The starting design is a nanobody that sits against the helices of a bacterial TIGR02444 family protein and reaches toward its N-terminal loop.

Target sequence: MVTVQLPDFALRVHREDGVEQACVLLQDRFGLDVNLMLFAARVGVAGQLTTDTLAVASERVARWHSEIVRPLRAVRRRLKSGPPPAPSPATTELREQLKAVEIRAELIELDELDALVPDSEPVGGDTVARVAEALTMVVRAQSDRPLTSDEDAALATIAAAAAGVGNT

Starting nanobody: QVQLVETGGGLVQPGGSLKLSCAASGSVSNIILTGWYRQAPGKQRELVATMNETKARISEDSVKGRFTISRDNAKNTVYLQMNSLKPEDTAVYYCNAFILRGRLNEYWGQGTQVTVSS

In silico complex, binder last:
Amino acid sequence: MVTVQLPDFALRVHREDGVEQACVLLQDRFGLDVNLMLFAARVGVAGQLTTDTLAVASERVARWHSEIVRPLRAVRRRLKSGPPPAPSPATTELREQLKAVEIRAELIELDELDALVPDSEPVGGDTVARVAEALTMVVRAQSDRPLTSDEDAALATIAAAAAGVGNT
Amino acid sequence: QVQLVETGGGLVQPGGSLKLSCAASGSVSNIILTGWYRQAPGKQRELVATMNETKARISEDSVKGRFTISRDNAKNTVYLQMNSLKPEDTAVYYCNAFILRGRLNEYWGQGTQVTVSS
Repeated sequence: MVTVQLPDFALRVHREDGVEQACVLLQDRFGLDVNLMLFAARVGVAGQLTTDTLAVASERVARWHSEIVRPLRAVRRRLKSGPPPAPSPATTELREQLKAVEIRAELIELDELDALVPDSEPVGGDTVARVAEALTMVVRAQSDRPLTSDEDAALATIAAAAAGVGNT
Repeated sequence: QVQLVETGGGLVQPGGSLKLSCAASGSVSNIILTGWYRQAPGKQRELVATMNETKARISEDSVKGRFTISRDNAKNTVYLQMNSLKPEDTAVYYCNAFILRGRLNEYWGQGTQVTVSS
């Protein structure tokens, strides 16, 4: 039985070895919302993700993500190397403050998604495989093309981490 | 370097109350998520409660309605109010925080013992 809330689950999964890099790869190649990926993983730990559940979740957060989270991320990323007067000690401090704001916006999104996590169901079988299927559904909502081997490895990395965190 | 220090544990009779405190030392401004875990002898560590800046959650069903998490941002301190304590609440209680310092880092306290015994 999974007892952790989605925000805590997401932070713990994201810090597991290789997961940050896997999320960045999938985000960059498919334009994915990593928070929606982590929602899908959370559902897959304790049940079967359905296309209806994913569609409802995606619609709930799409505008918040595109209009709030992504713009904050873009400004934070730009401040790493410019424009002048960045980088400097003062603009580095500003960038750290903005990173905290961006994470708060992501936690608000994760709180919205947490309300949509279905009740747990008794499930048997391979949790890692079930989570990988849920993550693949998110990717397939964005792209029909065959996955490359490094994209498959990225999904497997996230699925293994999610199964480990959820198995408490 | 950031340290989390728990206080407020001890021995209490069934039905009693305790308030645990967890203070973050050092200059910290970006505490993202905090929480309390507990570990009873022979059991795995389990999440009891979490809190971000705006929302508190009690994760363990057996403590809902009895435990409350809160924080005082001015003191960088998070609290766990434990009421109607039962022998099964006996455990080491650990404070946990995710703090942004360049990266988002996880910190744990050393733990404080809570013993509920008649």

All structures are modeled, and every statement about binding is a prediction from those models, not a measurement. Numbering is sequential along each chain rather than by an antibody scheme.

The nanobody's CDR1 and CDR3 cover target Leu11, Ala100 and Ile103, while its Glu106 forms salt bridges with target Arg12 and Arg15. CDR2 meets target Gln5, Arg104, Asp111 and Asp114. Each design mutates the baseline, the best nanobody so far, and is compared with it.

Design 1 combines Arg57Lys and Leu100Glu. In CDR2, Arg57 packs against target Gln5 and Pro7 and pairs with Asp111 and Asp114; in CDR3, Leu100 rests on target Lys99, Ala100 and Ile103. Predicted affinity decreases sharply, and no reliable pose emerges. Placing a carboxylate on a largely nonpolar patch is a plausible cause.

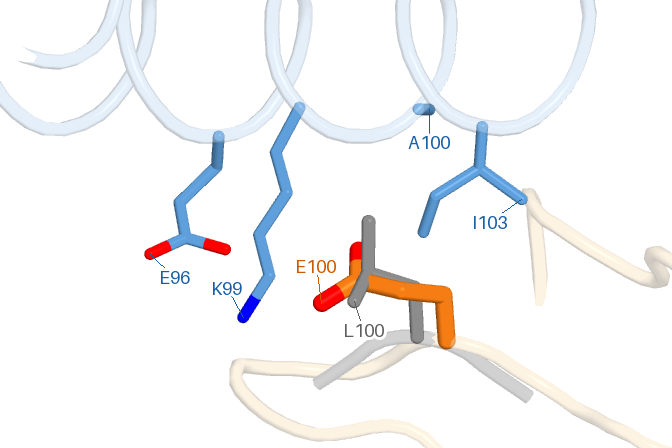
Leu100Glu near target Glu96, Lys99, Ala100 and Ile103, with the old side chain gray, the new one orange and target residues blue. Only one of the repeated predictions is pictured each time, with dashes for its possible hydrogen bonds; only those that persist from model to model count as bonds in the text.

Design 2 carries Glu53Trp and Leu104Phe. Glu53 in CDR2 forms a salt bridge with target Arg104, while the nanobody's Leu104, in CDR3, grazes target Leu11. The design is predicted to bind more weakly, with an uncertain pose. Tryptophan cannot keep the charge pair, and either ring may be too bulky.

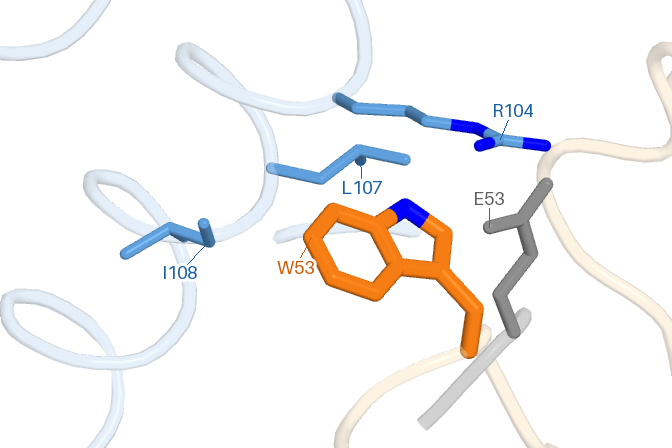
Glu53Trp beside target Arg104, Leu107 and Ile108.

Design 3 introduces Phe98Val and Leu100Gly in CDR3, where Phe98 lies against target Leu11 and Arg12 and Leu100 covers the patch around target Ala100. The pair is predicted to impair binding severely. The model finds no dependable placement, probably because both mutations strip away hydrophobic surface.

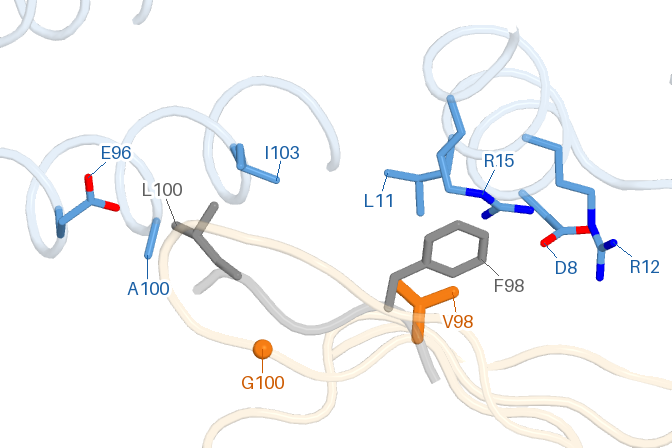
Phe98Val and Leu100Gly with target Leu11, Arg12, Ala100 and Ile103.

Design 4 makes Ile32Leu and Thr34Met in CDR1. Ile32 touches target Ile103, and Thr34 has no persistent contact. Predicted affinity is essentially unchanged. Leu32 keeps the Ile103 contact and Met34 finds no steady partner, consistent with an interface that is little altered. The baseline stays.

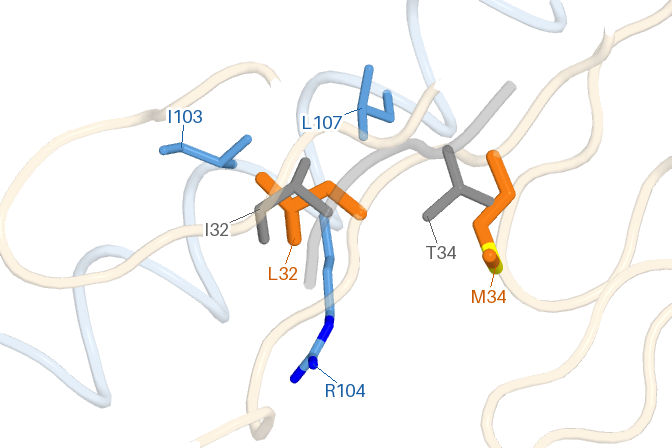
Ile32Leu and Thr34Met, shown with target Ile103, Arg104 and Leu107.

Design 5 pairs Ser59Arg with Leu100Ile. Ser59 in CDR2 hydrogen-bonds to target Gln5, and Leu100 contacts target Lys99, Ala100 and Ile103. This design ranks far worse and lacks a trustworthy pose. Arginine may crowd the target's N-terminal loop, or isoleucine's branching may fit the helix poorly; the two effects cannot be separated.

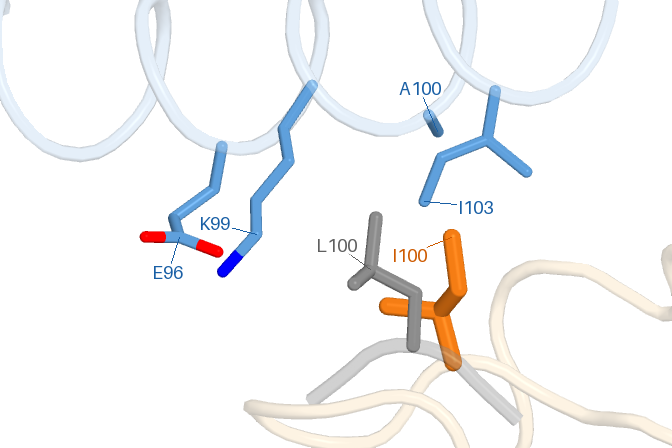
Leu100Ile near target Lys99, Ala100 and Ile103.

Design 6 contains Asn30Phe in CDR1 and Leu100Met, replacing two residues that both touch target Ala100. The combination is predicted to diminish binding, and its placement is unresolved. Both new side chains are hydrophobic, so shape or crowding around Ala100 may be at fault.

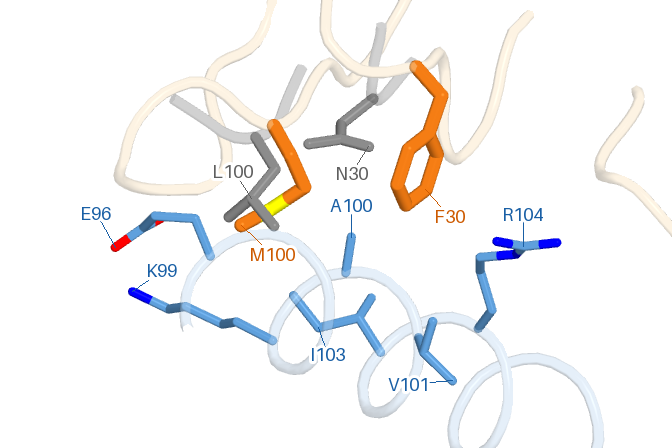
Leu100Met and Asn30Phe around target Lys99, Ala100, Ile103 and Arg104.

Design 7 applies Arg57Thr and Arg101Asp. Arg57 bridges to target Asp111 and Asp114, whereas Arg101 in CDR3 has no stable partner. Predicted affinity decreases, with no clear pose. Short, neutral threonine cannot replace those salt bridges, though the charge reversal at nanobody position 101 may also contribute.

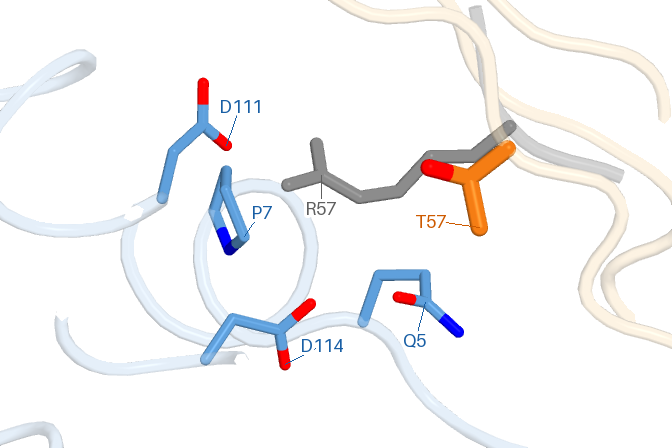
Arg57Thr with target Gln5, Pro7, Asp111 and Asp114.

Design 8 brings Lys55Ile and Arg57Asn to CDR2. Lys55 only brushes target Asp111, one of the two aspartates that Arg57 engages. The nanobody is predicted to bind much more weakly and cannot be placed reliably. Removing two positive charges beside an acidic patch is the likely reason.

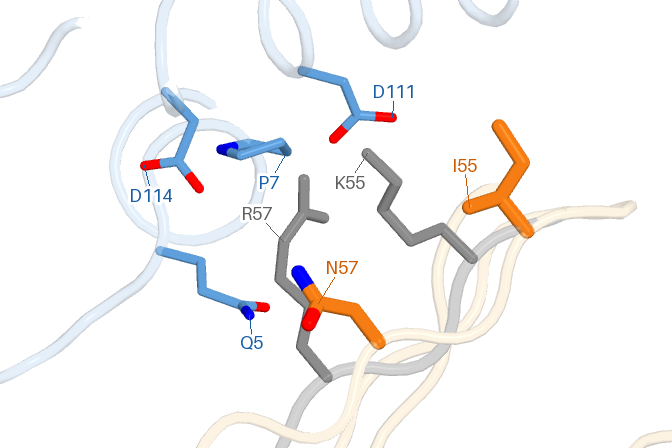
Arg57Asn and Lys55Ile near target Gln5, Pro7, Asp111 and Asp114.

Design 9 joins Ile32Leu with Leu104Ile. Ile32 rests on target Ile103, and Leu104 scarcely reaches target Leu11. These mutations are predicted to improve binding. Leu32 retains its contact, Ile104 packs against both Leu11 and Ile103 of the target, and the nanobody's Lys55 settles against target Asp111. Since Ile32Leu gave no gain in design 4, better hydrophobic packing by Ile104 is the likelier source. Both mutations enter the baseline.

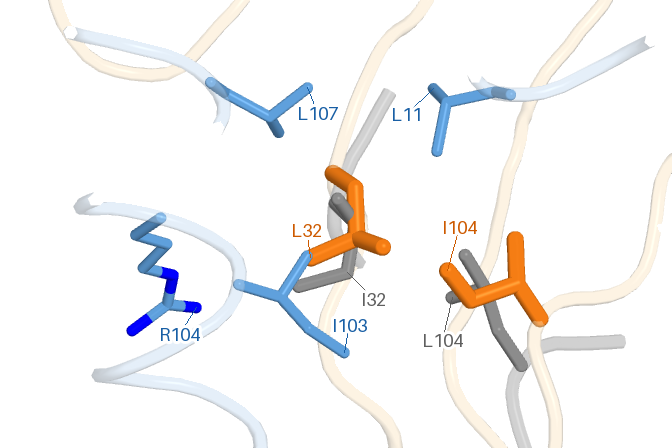
Ile32Leu and Leu104Ile with target Leu11, Ile103, Arg104 and Leu107.

Design 10 has Ser59Tyr and Gly102Asn. Ser59 hydrogen-bonds to target Gln5, and the backbone of Gly102, in CDR3, to target Lys99. The result ranks worse. Asn102 preserves the backbone bond, but Tyr59 makes no lasting contact. Nanobody Arg57 and Ile58 gain contacts around target Gln5, while Leu32 leaves target Ile103, and Tyr37 and Asn52 lose hydrogen bonds to target Asp8 and Asp111, respectively. These scattered changes suggest a shift into a poorer fit.

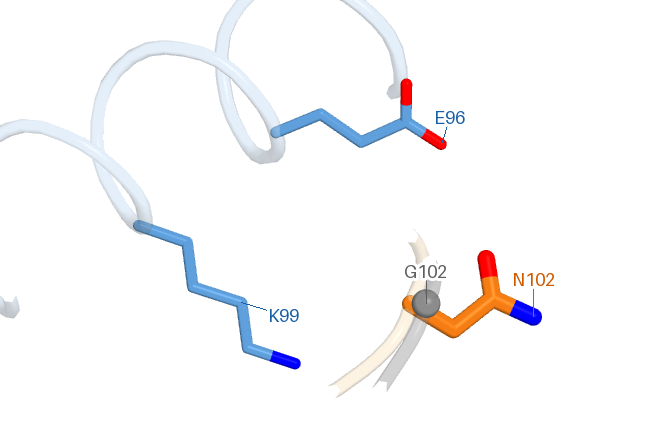
Gly102Asn beside target Glu96 and Lys99.

Design 11 combines Asn30Glu and Phe98Asn. In this baseline, Asn30 touches target Ala100 and hydrogen-bonds to Arg104, while Phe98 covers target Leu11 and Arg12. Predicted affinity decreases greatly, and the pose is uncertain. Small, polar asparagine probably cannot cover Leu11 as the ring does, although Glu30 may share the blame.

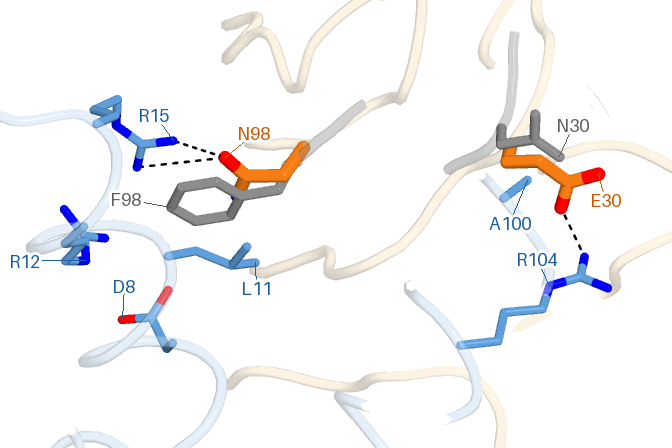
Phe98Asn and Asn30Glu with target Leu11, Arg12, Ala100 and Arg104.

Design 12 introduces Asn96Asp and Ile104Asp in CDR3. Asn96 now makes only glancing contact with target Arg12, and Ile104 sits against target Leu11 and Ile103. The design is predicted to bind far more weakly, without a credible pose. Whatever Asp96 might gain near an arginine, burying Asp104 against two hydrophobic side chains is likely to be costly.

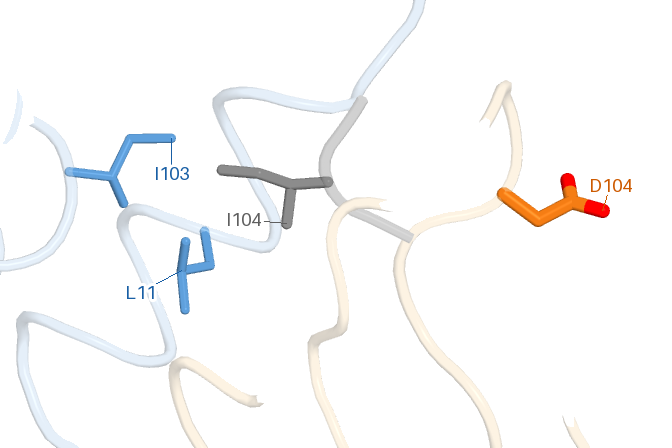
Ile104Asp, laid onto the earlier design's pose, near target Leu11 and Ile103.

Design 13 carries Thr54Arg and Phe98Val. Thr54 in CDR2 lightly touches target Asp111, and Phe98 spans target Leu11 and Arg12. Together they are predicted to impair binding. Arg54 packs against target Ile108 and forms a salt bridge with Asp111, and the nanobody's Leu32 reaches target Leu107, but Val98 keeps only the Leu11 contact. Losing the ring seems to outweigh these gains.

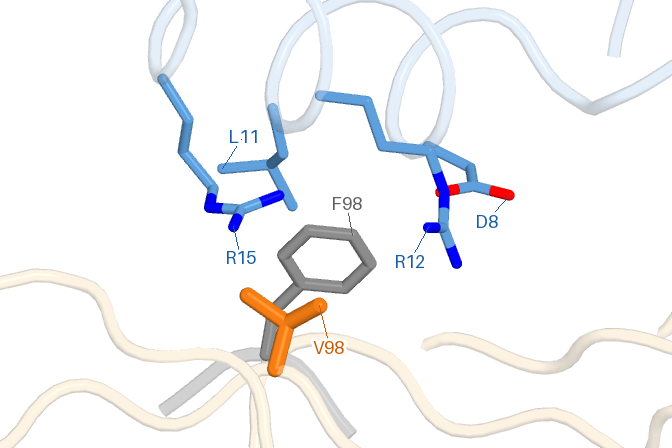
Phe98Val with target Asp8, Leu11, Arg12 and Arg15.

Design 14 makes Thr50Leu and Lys55Tyr in CDR2. Thr50 hydrogen-bonds to target Gln5, and Lys55 lies against target Asp111. It ranks about level with the baseline and is not retained. Leu50 packs against target Gln5 and Asp8, and Tyr55 against Pro7 and Asp111, so added packing may just offset the lost hydrogen bond and charge.

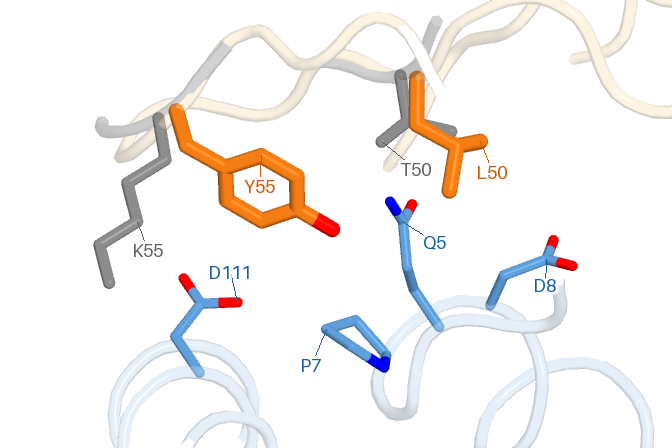
Lys55Tyr and Thr50Leu near target Gln5, Pro7, Asp8 and Asp111.

Design 15 pairs Asn52Thr with Arg57Lys in CDR2. Asn52 hydrogen-bonds to target Asp111, and Arg57 contacts target Gln5 and bridges to Asp111 and Asp114. The mutations are predicted to boost binding substantially, and both are kept. Thr52 preserves the hydrogen bond and adds packing against target Pro7 and Asp111. Lys57 retains only the Asp114 salt bridge and lies along target Thr3 and Gln5.

Elsewhere, nanobody Leu32, Leu47 and Thr54 gain contacts with target Leu107, Val2 and Asp111, respectively, while Tyr37 and Ser59 lose their hydrogen bonds to target Asp8 and Gln5. CDR2 appears to seat more snugly against the N-terminal loop, though neither mutation can be credited alone. Lysine's tolerance here also points to Leu100Glu as the main liability in design 1.

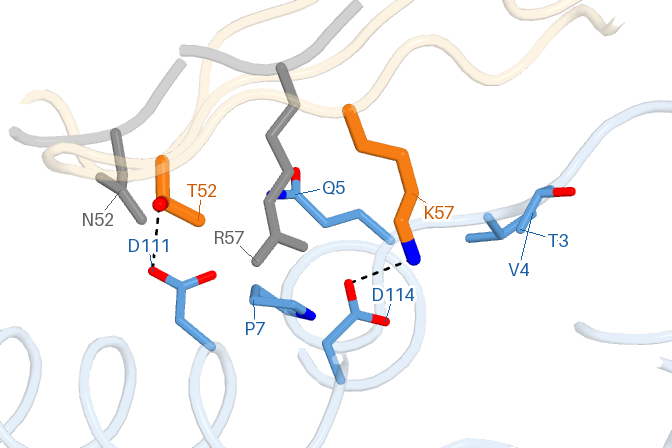
Arg57Lys and Asn52Thr with target Thr3, Gln5, Pro7, Asp111 and Asp114.

Design 15 is the best overall. With Ile32Leu, Asn52Thr, Arg57Lys and Leu104Ile, it is predicted to bind much more tightly than the starting nanobody, through a confidently modeled interface.

Final nanobody: QVQLVETGGGLVQPGGSLKLSCAASGSVSNILLTGWYRQAPGKQRELVATMTETKAKISEDSVKGRFTISRDNAKNTVYLQMNSLKPEDTAVYYCNAFILRGRINEYWGQGTQVTVSS

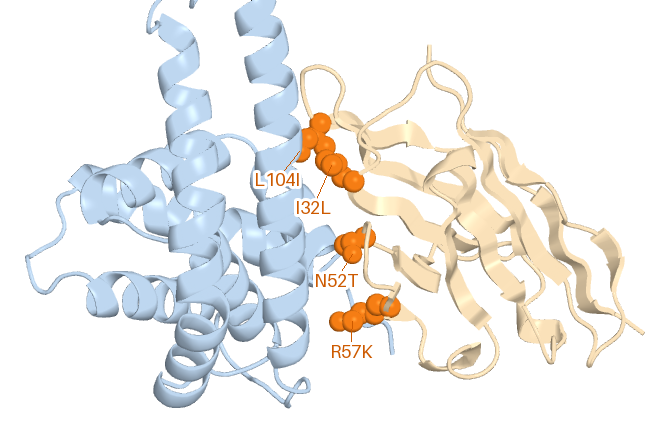
The final complex, with the target pale blue, the nanobody pale orange and side chains that differ from the start as orange spheres.

Against this target, the predictions favor a close-fitting hydrophobic center flanked by matched charges. Nanobody Leu32, Leu33, Phe98, Leu100 and Ile104 cover target Leu11, Ala100, Ile103 and Leu107, with a ring preferred at position 98, leucine at 100 and isoleucine at 104. At the edges, nanobody Glu53 complements target Arg104, and Glu106 complements Arg12 and Arg15. The target's acidic patch at Asp111 and Asp114 suits small hydrogen-bonding residues at nanobody positions 52 and 54 and a positive charge at 57, where lysine accompanies the best result. A small residue at nanobody position 59 appears to help, with Ser59 bonding to the backbone of target Thr3.

The predictions disfavor charged or polar residues in the hydrophobic center, shrinking Phe98, replacing Leu100, neutralizing position 57 and adding bulk at 53 or 59. Because mutations are tested in pairs, these preferences remain inferences about each position.